# Side-chain replacements in a minibinder against a RES domain-containing protein

The binder covered a surface of its target, a RES domain-containing protein, built mostly from loops, with smaller contributions from strand and helix. Nonpolar and aromatic side chains lay there among histidines and charged residues.

Target sequence: MLLYRVFPHRPAARPGTPGHPSYVHPVQGKGRWDNPQHYLAWYVASDQASAVGEVFAHLATWREEMFEFPHVPGSRRALGVYRLPDDLPYVDLDDAQTLVDRGMRPSQVIERNRPYTQDKALEIYREQRWSGLRWWSFHRPQWRVWCLWDVAPVVEEVQRLDIAHVAVRDAAGALARPVAG

Starting minibinder, 65 residues: MDFEFFLDLFEDEEALEKFLRELLDSGDPDALLDFYDFVINNSDSSEVAKVERLLQKIERRRRRR

The two are predicted to dock like this:
């Protein structure tokens, strides 16, 4: 299956260094499902538009400059396309029966209570059956988002992002964000 | 540098601006991009906006030389 992430890309970056599509920052702790003493979390989306929306939703108007890092020559935000096994085992927190079985309410999944959500992720991790979990985007419930651990996603592609990119146009439309020309 | 160091920086905008200026002055693109990656993954939207605003401020001052 293909999953997506918008990330700071430096085409000259080597594997394991900042700006490479396989790089995930080793200092974690504020992410919804983070447990850095136990695993390194990968945050990815089921949809290209969702990956774009997760990064840029805080901007009132979307401009070409939003992809740029003017102080880091040769870098730009890009869309990473990652391949994972179709049979990847995960806990689906966007499933009502799963939430009931785990004693969770939908509001608790998207609430800003990081100690609670991080503790739940650690419970799931410690079952030693799962490569991660899936939930939904705060911005659009139809957008599925993932936290993965102990995986080695294959980098399928890195696509340059600009205002004309279909994923950017789709996300801007879905979030009703004006695009400045 | 560690996670609690960065948390302290976000509590003090003057300290954050000083850190960002020193980081930019270092001329190390790996260090700059690593900090961007850290902020994107470990900050909420208001903290990201603060960092971006401070970088724009520093850039404008550097253009005056």
């Amino acid at each position: 299956m293909l999953l997506y992430r918008v990330f700071p890309h430096r085409p000259a970056a080597r594997p394991g260094t900042p700006g490479h599509p396989s790089y995930v920052h080793p200092v974690q702790g504020k992410g919804r499902w983070d447990n850095p003493q136990h695993y390194l979390a990968w945050y990815v989306a089921s949809d290209q538009a969702s990956a774009v929306g997760e990064v840029f939703a805080h901007l009132a108007t979307w401009r070409e400059e939003m992809f740029e890092f003017p102080h880091v020559p040769g870098s730009r935000r890009a869309l990473g396309v990652y391949r994972l096994p179709d049979d990847l085992p995960y806990v689906d927190l966007d499933d009502a029966q799963t939430l009931v079985d785990r004693g969770m309410r939908p509001s608790q999944v998207i609430e800003r209570n990081r100690p609670y959500t991080q503790d739940k992720a650690l419970e799931i991790y410690r079952e030693q059956r799962w490569s991660g979990l899936r939930w939904w985007s705060f911005h659009r419930p139809q957008w599925r988002v993932w936290c993965l651990w102990d995986v080695a996603p294959v980098v399928e592609e890195v696509q340059r992002l600009d205002i004309a990119h279909v994923a950017v146009r789709d996300a801007a439309g879905a979030l009703a964000r004006p695009v400045a020309g | 540098m560690d996670f609690e160091f960065f948390l302290d920086l976000f509590e003090d905008e003057e300290a954050l601006e000083k850190f960002l200026r020193e980081l930019l002055d270092s001329g190390d693109p790996d260090a700059l991009l690593d900090f961007y990656d850290f902020v994107i993954n470990n900050s909420d939207s208001s903290e990201v906006a603060k960092v971006e605003r401070l970088l724009q401020k520093i850039e404008r001052r550097r253009r005056r030389r």

All structures and binding effects described here were predicted by computation rather than measured. In each round, a script made replacements in the best design so far, called the reference.

## Round 1: E4R and N41Q

Binder E4 in helix 1 became arginine, and N41 in helix 3 became glutamine. Neither had assignable contacts, because the starting design could not be placed reliably. The predicted binding outlook was positive, and both replacements were kept. Q41 lay against target Q28, whereas R4 found no lasting partner. Glutamine's longer reach may have helped, although it was not tested alone.

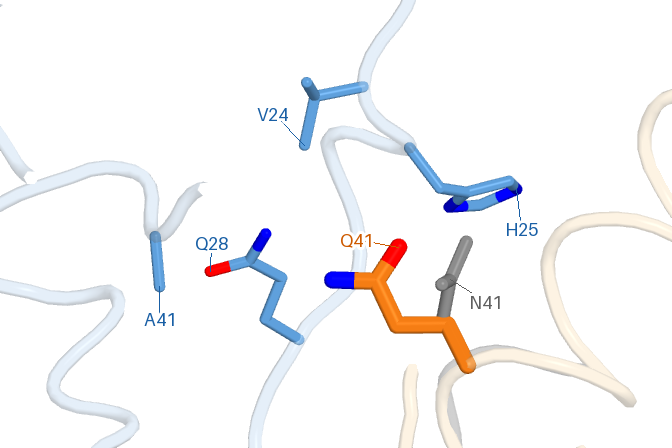
N41Q with target V24, H25, Q28 and A41, showing the old side chain in gray, the new one in orange and target residues in blue. Here and below, any dashes link polar atoms that lie close in one sampled model; the text counts only contacts that most of the models share.

## Round 2: Y36V and I40D

In helix 3, valine replaced Y36, which had touched target F69 and V72, and aspartate replaced I40, which had also touched F69. The pair weakened predicted affinity and was dropped. The variant had no dependable placement, plausibly because a smaller side chain and a new charge suited this nonpolar patch poorly.

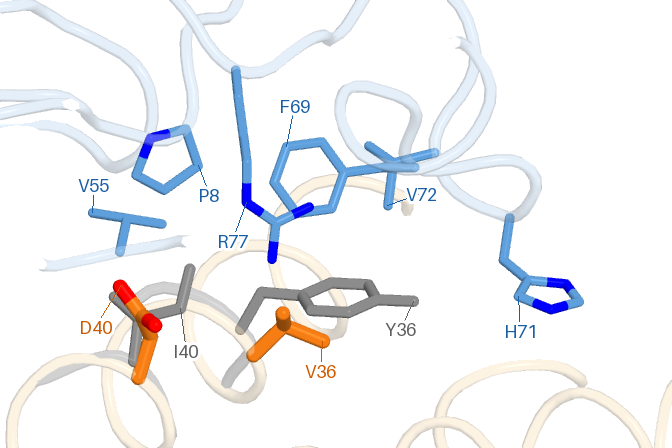
Y36V and I40D, overlaid on the reference pose, with target P8, V55, F69, H71, V72 and R77.

## Round 3: L33Q and S43L

L33 in helix 3, nestled among target P8, R10, P18, F69, V72 and S75, became glutamine. Loop residue S43, which had grazed target K30, became leucine. Binding was predicted to be greatly weakened, and the reference stood. No clear binding mode emerged, perhaps because a polar amide could not substitute for leucine in largely nonpolar surroundings.

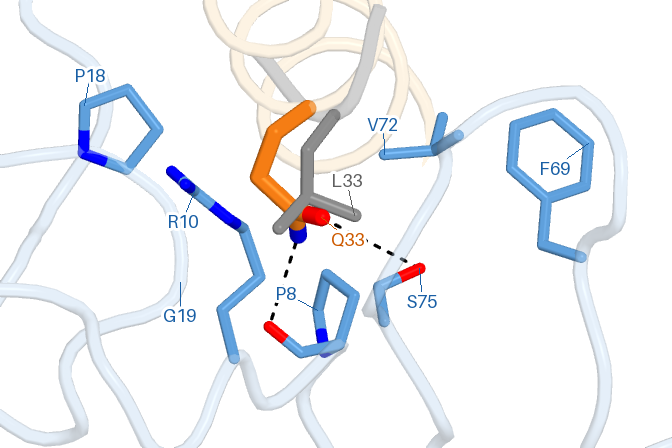
L33Q with target P8, R10, P18, G19, F69, V72 and S75.

## Round 4: L33Q and D34N

The same leucine again became glutamine, while neighboring D34 became asparagine. That aspartate had touched target P18 and hydrogen-bonded to target Y23 and H25. Computed affinity was sharply reduced, and the variant, whose position was uncertain, was discarded. Two large losses sharing L33Q cast suspicion on it without clearing either accompanying replacement.

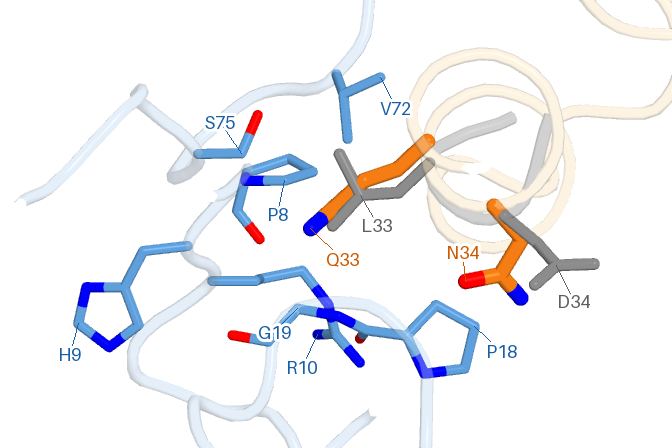
L33Q and D34N, overlaid on the reference pose, with target P8, H9, R10, P18, G19, V72 and S75.

## Round 5: F38R and E52N

F38 in helix 3, resting against target H25 and V27, became arginine. E52 in helix 4, then without a steady partner, became asparagine. The variant's modelled affinity appeared lower than that of the reference, which was retained. Its contacts could not be assigned, but exchanging an aromatic ring for a charge may have cost nonpolar packing.

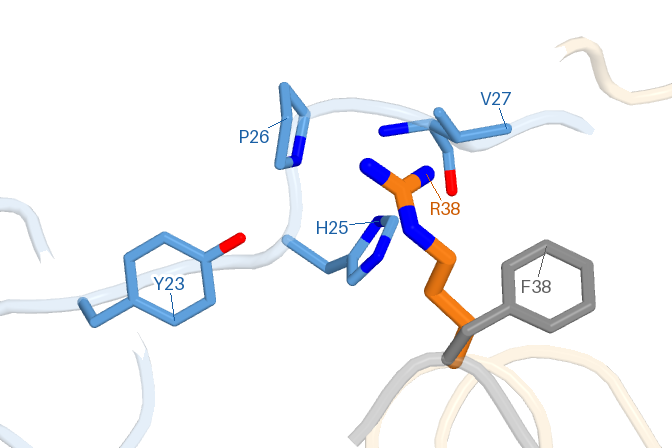
F38R, overlaid on the reference pose, with target Y23, H25, P26 and V27.

## Round 6: D37T and L55I

Threonine replaced D37 in helix 3, which had contacted target P8, Y23 and H25. Isoleucine replaced L55 in helix 4, which had contacted target H71. The computed outlook for binding was favorable, and both were carried forward.

T37 stayed against target Y23 and H25, while I55 only brushed H71. Binder L7 reached target K30, and binder Q41 met target H25 and hydrogen-bonded to its backbone, although binder L33 lost target P8. A neutral threonine was possibly easier to bury against the rings than a carboxylate.

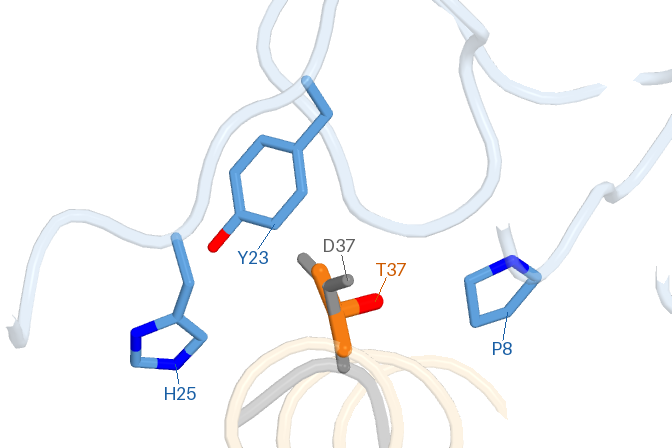
D37T with target P8, Y23 and H25.

## Round 7: F6M and D30Y

F6 in helix 1, which had no persistent target contact, became methionine. D30 in helix 3, salt-bridged to target R10, became tyrosine. These replacements greatly weakened expected affinity and were not kept. The binder could not be positioned reliably. Tyrosine may have been too bulky beside target R10, or methionine may have disturbed the binder's own fold.

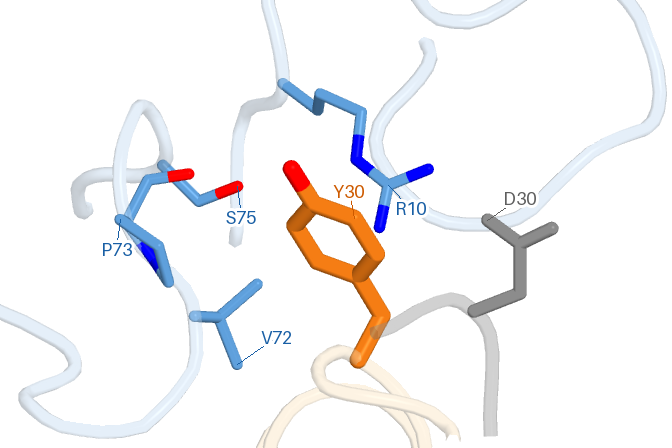
D30Y, overlaid on the reference pose, with target R10, V72, P73 and S75.

## Round 8: L33W and D44A

Tryptophan replaced L33, which then touched target R10, P18, V72 and S75. Alanine replaced loop residue D44, the salt-bridge partner of target R112. The prediction was for much weaker binding, so the reference remained. No trustworthy placement was found. Crowding at position 33, loss of the charge pair, or both could have been responsible.

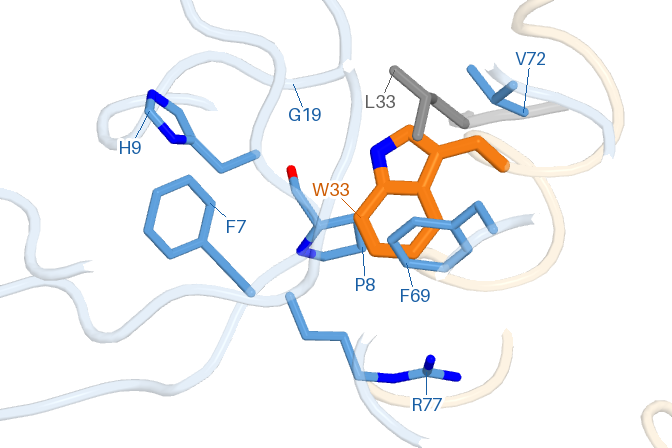
L33W, overlaid on the reference pose, with target F7, P8, H9, G19, F69, V72 and R77.

## Round 9: D30E and E52L

Binder D30, paired with target R10, was lengthened to glutamate. Binder E52, which by now hydrogen-bonded to target H58 and formed a salt bridge with target R77, became leucine. Predicted affinity fell steeply, and both were dropped. The bound arrangement was unresolved. Glutamate may have been too long despite its conserved charge, and leucine could not supply the polar interactions of E52.

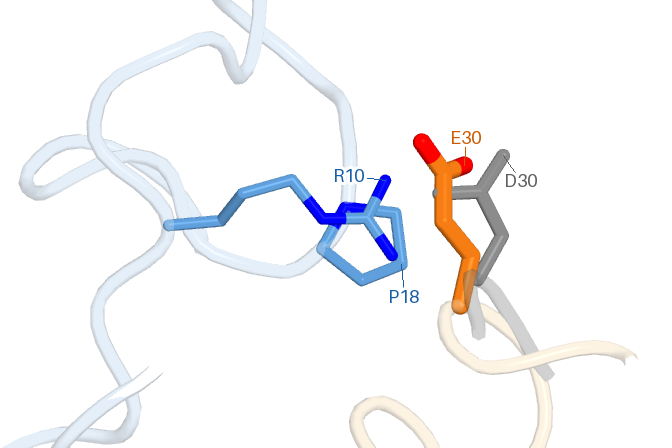
D30E, overlaid on the reference pose, with target R10 and P18.

## Round 10: D34H and F38Y

Binder D34, touching target P18 and bonded to Y23 and H25, became histidine. F38, against target H25 and V27, became tyrosine. This variant's affinity seemed lower in the predictions, and it was set aside.

H34 kept both hydrogen-bond partners and added packing and a backbone hydrogen bond with target H25, but left P18. Y38 kept the same neighbors. Binder I40 gained target F69, while Q41 lost its packing against target H25. These contacts did not readily explain the decline.

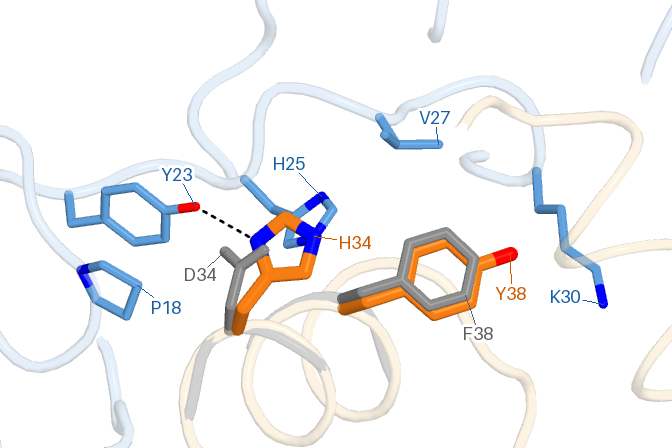
D34H and F38Y with target P18, Y23, H25, V27 and K30.

## Round 11: P29K and S46E

P29 in helix 3, which had a backbone hydrogen bond to target R10, became lysine. S46 in helix 4, with no consistent partner, became glutamate. The modelled binding outlook was positive, and the variant became the reference.

K29 only skimmed target R10, H71 and V72, and E46 made no steady contact. Binder T37 gained target P8, while E52 lost its salt bridge to target R77. The contacts left the improvement unexplained.

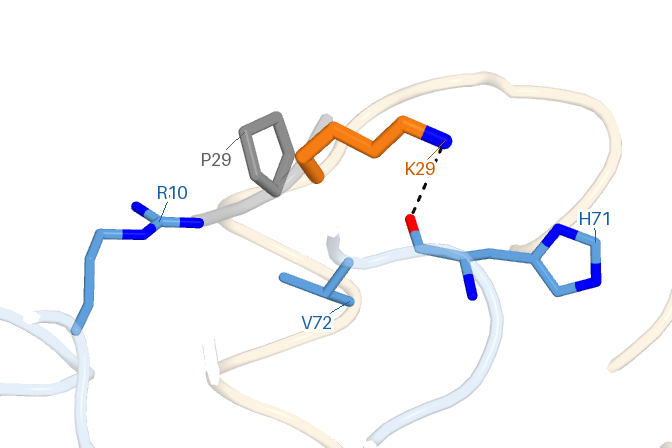
P29K with target R10, H71 and V72.

## Round 12: I40M and S43F

Methionine replaced I40, which lay against target P8 and F69, and phenylalanine replaced S43, then without a stable contact. Together they greatly improved predicted affinity and were kept.

M40 reached target V55 as well as P8 and F69, and F43 rested on target K30. Binder Q41 and N42 both met target Q28, and the Q41 hydrogen bond moved from the backbone of target H25 to that of target A41. Binder E47 lost its salt bridge to target K30, and V48 left target H58. Added nonpolar contact, from either replacement or both, probably outweighed those losses.

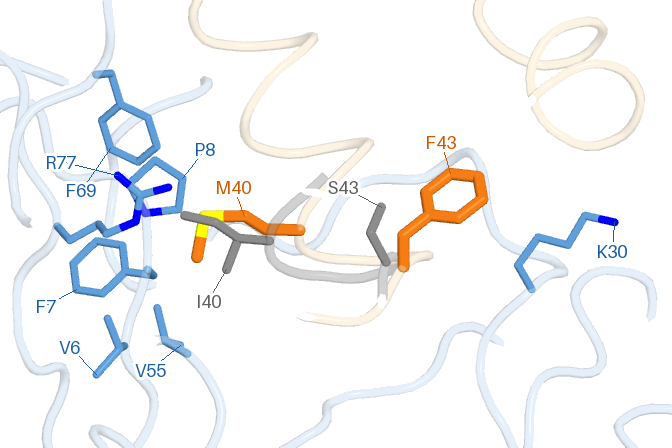
I40M and S43F with target V6, F7, P8, K30, V55, F69 and R77.

## Round 13: Q41L and N42E

Q41, which touched target H25 and Q28 and bonded to the target A41 backbone, became leucine. N42, which hydrogen-bonded to the backbone of target V27, G29 and K30, became glutamate. Binding was computed to be far weaker than for the reference, which stood.

L41 scarcely reached target R5 and H25. E42 still touched target Q28 but lacked the backbone bonds and sat near the like charge of target D34. Binder M40 gained target V6, F7 and R77, but T37 lost target H25, and S45 lost target V55 and H58. The amides had probably anchored the helix by donating hydrogen bonds, which neither new side chain could do.

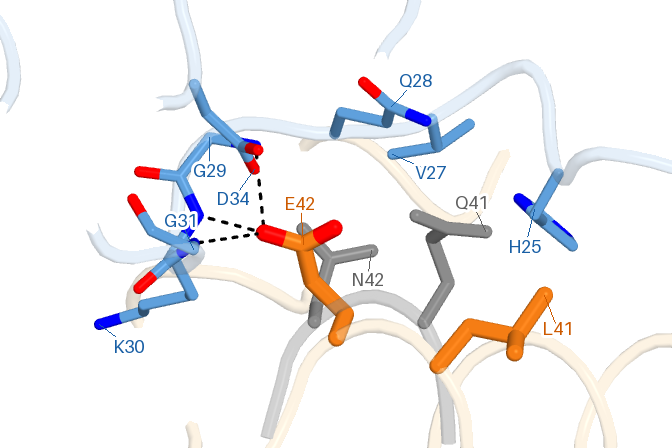
Q41L and N42E with target H25, V27, Q28, G29, K30, G31 and D34.

## Round 14: D30N and E59S

Asparagine replaced D30, the partner of target R10, and serine replaced E59 in helix 4, which touched target H71. Predicted affinity afterward was essentially unchanged, and neither was adopted.

N30 hydrogen-bonded to target R10 and touched P18, while S59 both touched and hydrogen-bonded to target H71. Binder K29, L33 and I55 gained target P73, S75 and H71, respectively. These contacts may have offset the lost salt bridge, suggesting that size mattered more than charge at position 30.

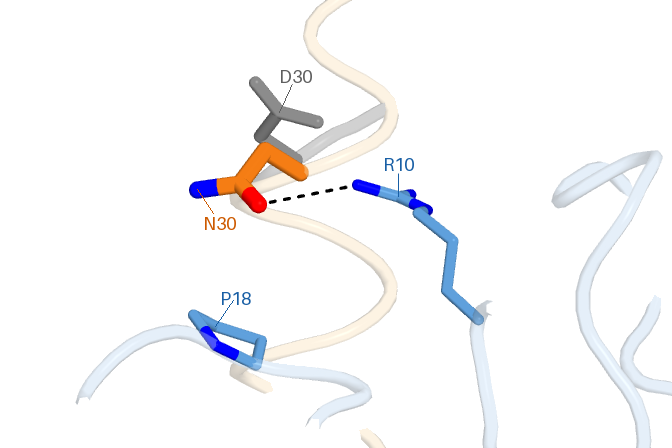
D30N with target R10 and P18.

## Round 15: F3R and M40E

F3 in helix 1, against target H25, became arginine. M40, against target P8, V55 and F69, became glutamate. The variant's computed affinity appeared lower, and the reference was retained.

R3 touched target V27, which binder R4 lost, and Q41 lost target Q28 and A41. E40 kept target F69 and formed a salt bridge with target R77. That bridge apparently failed to repay the lost packing, consistent with the earlier I40D variant.

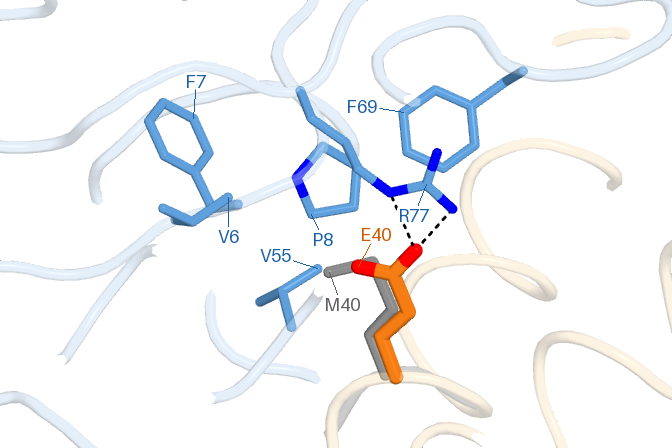
M40E with target V6, F7, P8, V55, F69 and R77.

## Round 16: D34K and S45T

Lysine replaced binder D34, the hydrogen-bond partner of target Y23 and H25. Threonine replaced S45 in helix 4, which touched target V55 and H58 and hydrogen-bonded to the latter. The predicted outlook for binding was strongly negative, and both were dropped.

T45 preserved the serine's contacts, although binder A49 lost target H58. K34 kept only the contact with target P18, making the missing hydrogen bonds the likelier cause.

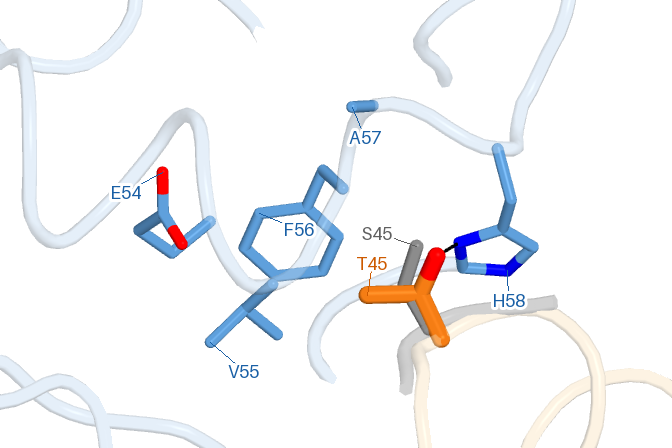
S45T with target E54, V55, F56, A57 and H58.

## The design carrying E4R, P29K, D37T, I40M, N41Q, S43F, S46E and L55I

The best design overall came from round 12. It had a confidently modelled interface and was predicted to bind far better than the start.

Final sequence: MDFRFFLDLFEDEEALEKFLRELLDSGDKDALLDFYTFVMQNFDSEEVAKVERLIQKIERRRRRR

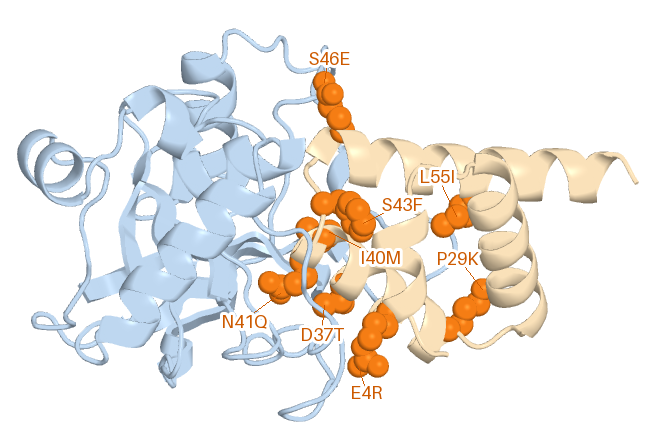
The whole final complex, with the target in pale blue, the binder in pale orange and side chains that differ from the start as orange spheres.

Because replacements came in pairs, preferences at single positions remained inferences. The predictions favored an interface carried by binder helix 3, with L33, Y36 and M40 covering the nonpolar surface around target P8, P18, V55, F69 and V72. Near target Y23, H25 and V27, they favored a hydrogen-bonding aspartate at binder position 34, a small neutral residue at 37 and phenylalanines at 3 and 38. Amides at 41 and 42 suited the target backbone, and a short aspartate or asparagine at 30 suited target R10. Beyond that helix, binder F43 covered target K30, S45 bonded to target H58, and D44 and E52 paired with target R112 and R77.

The predictions disfavored designs with a polar or oversized residue at binder position 33, a small one at 36, longer side chains at 30, acids at 40 or 42, leucine at 41, or positive charges at 3, 34 or 38.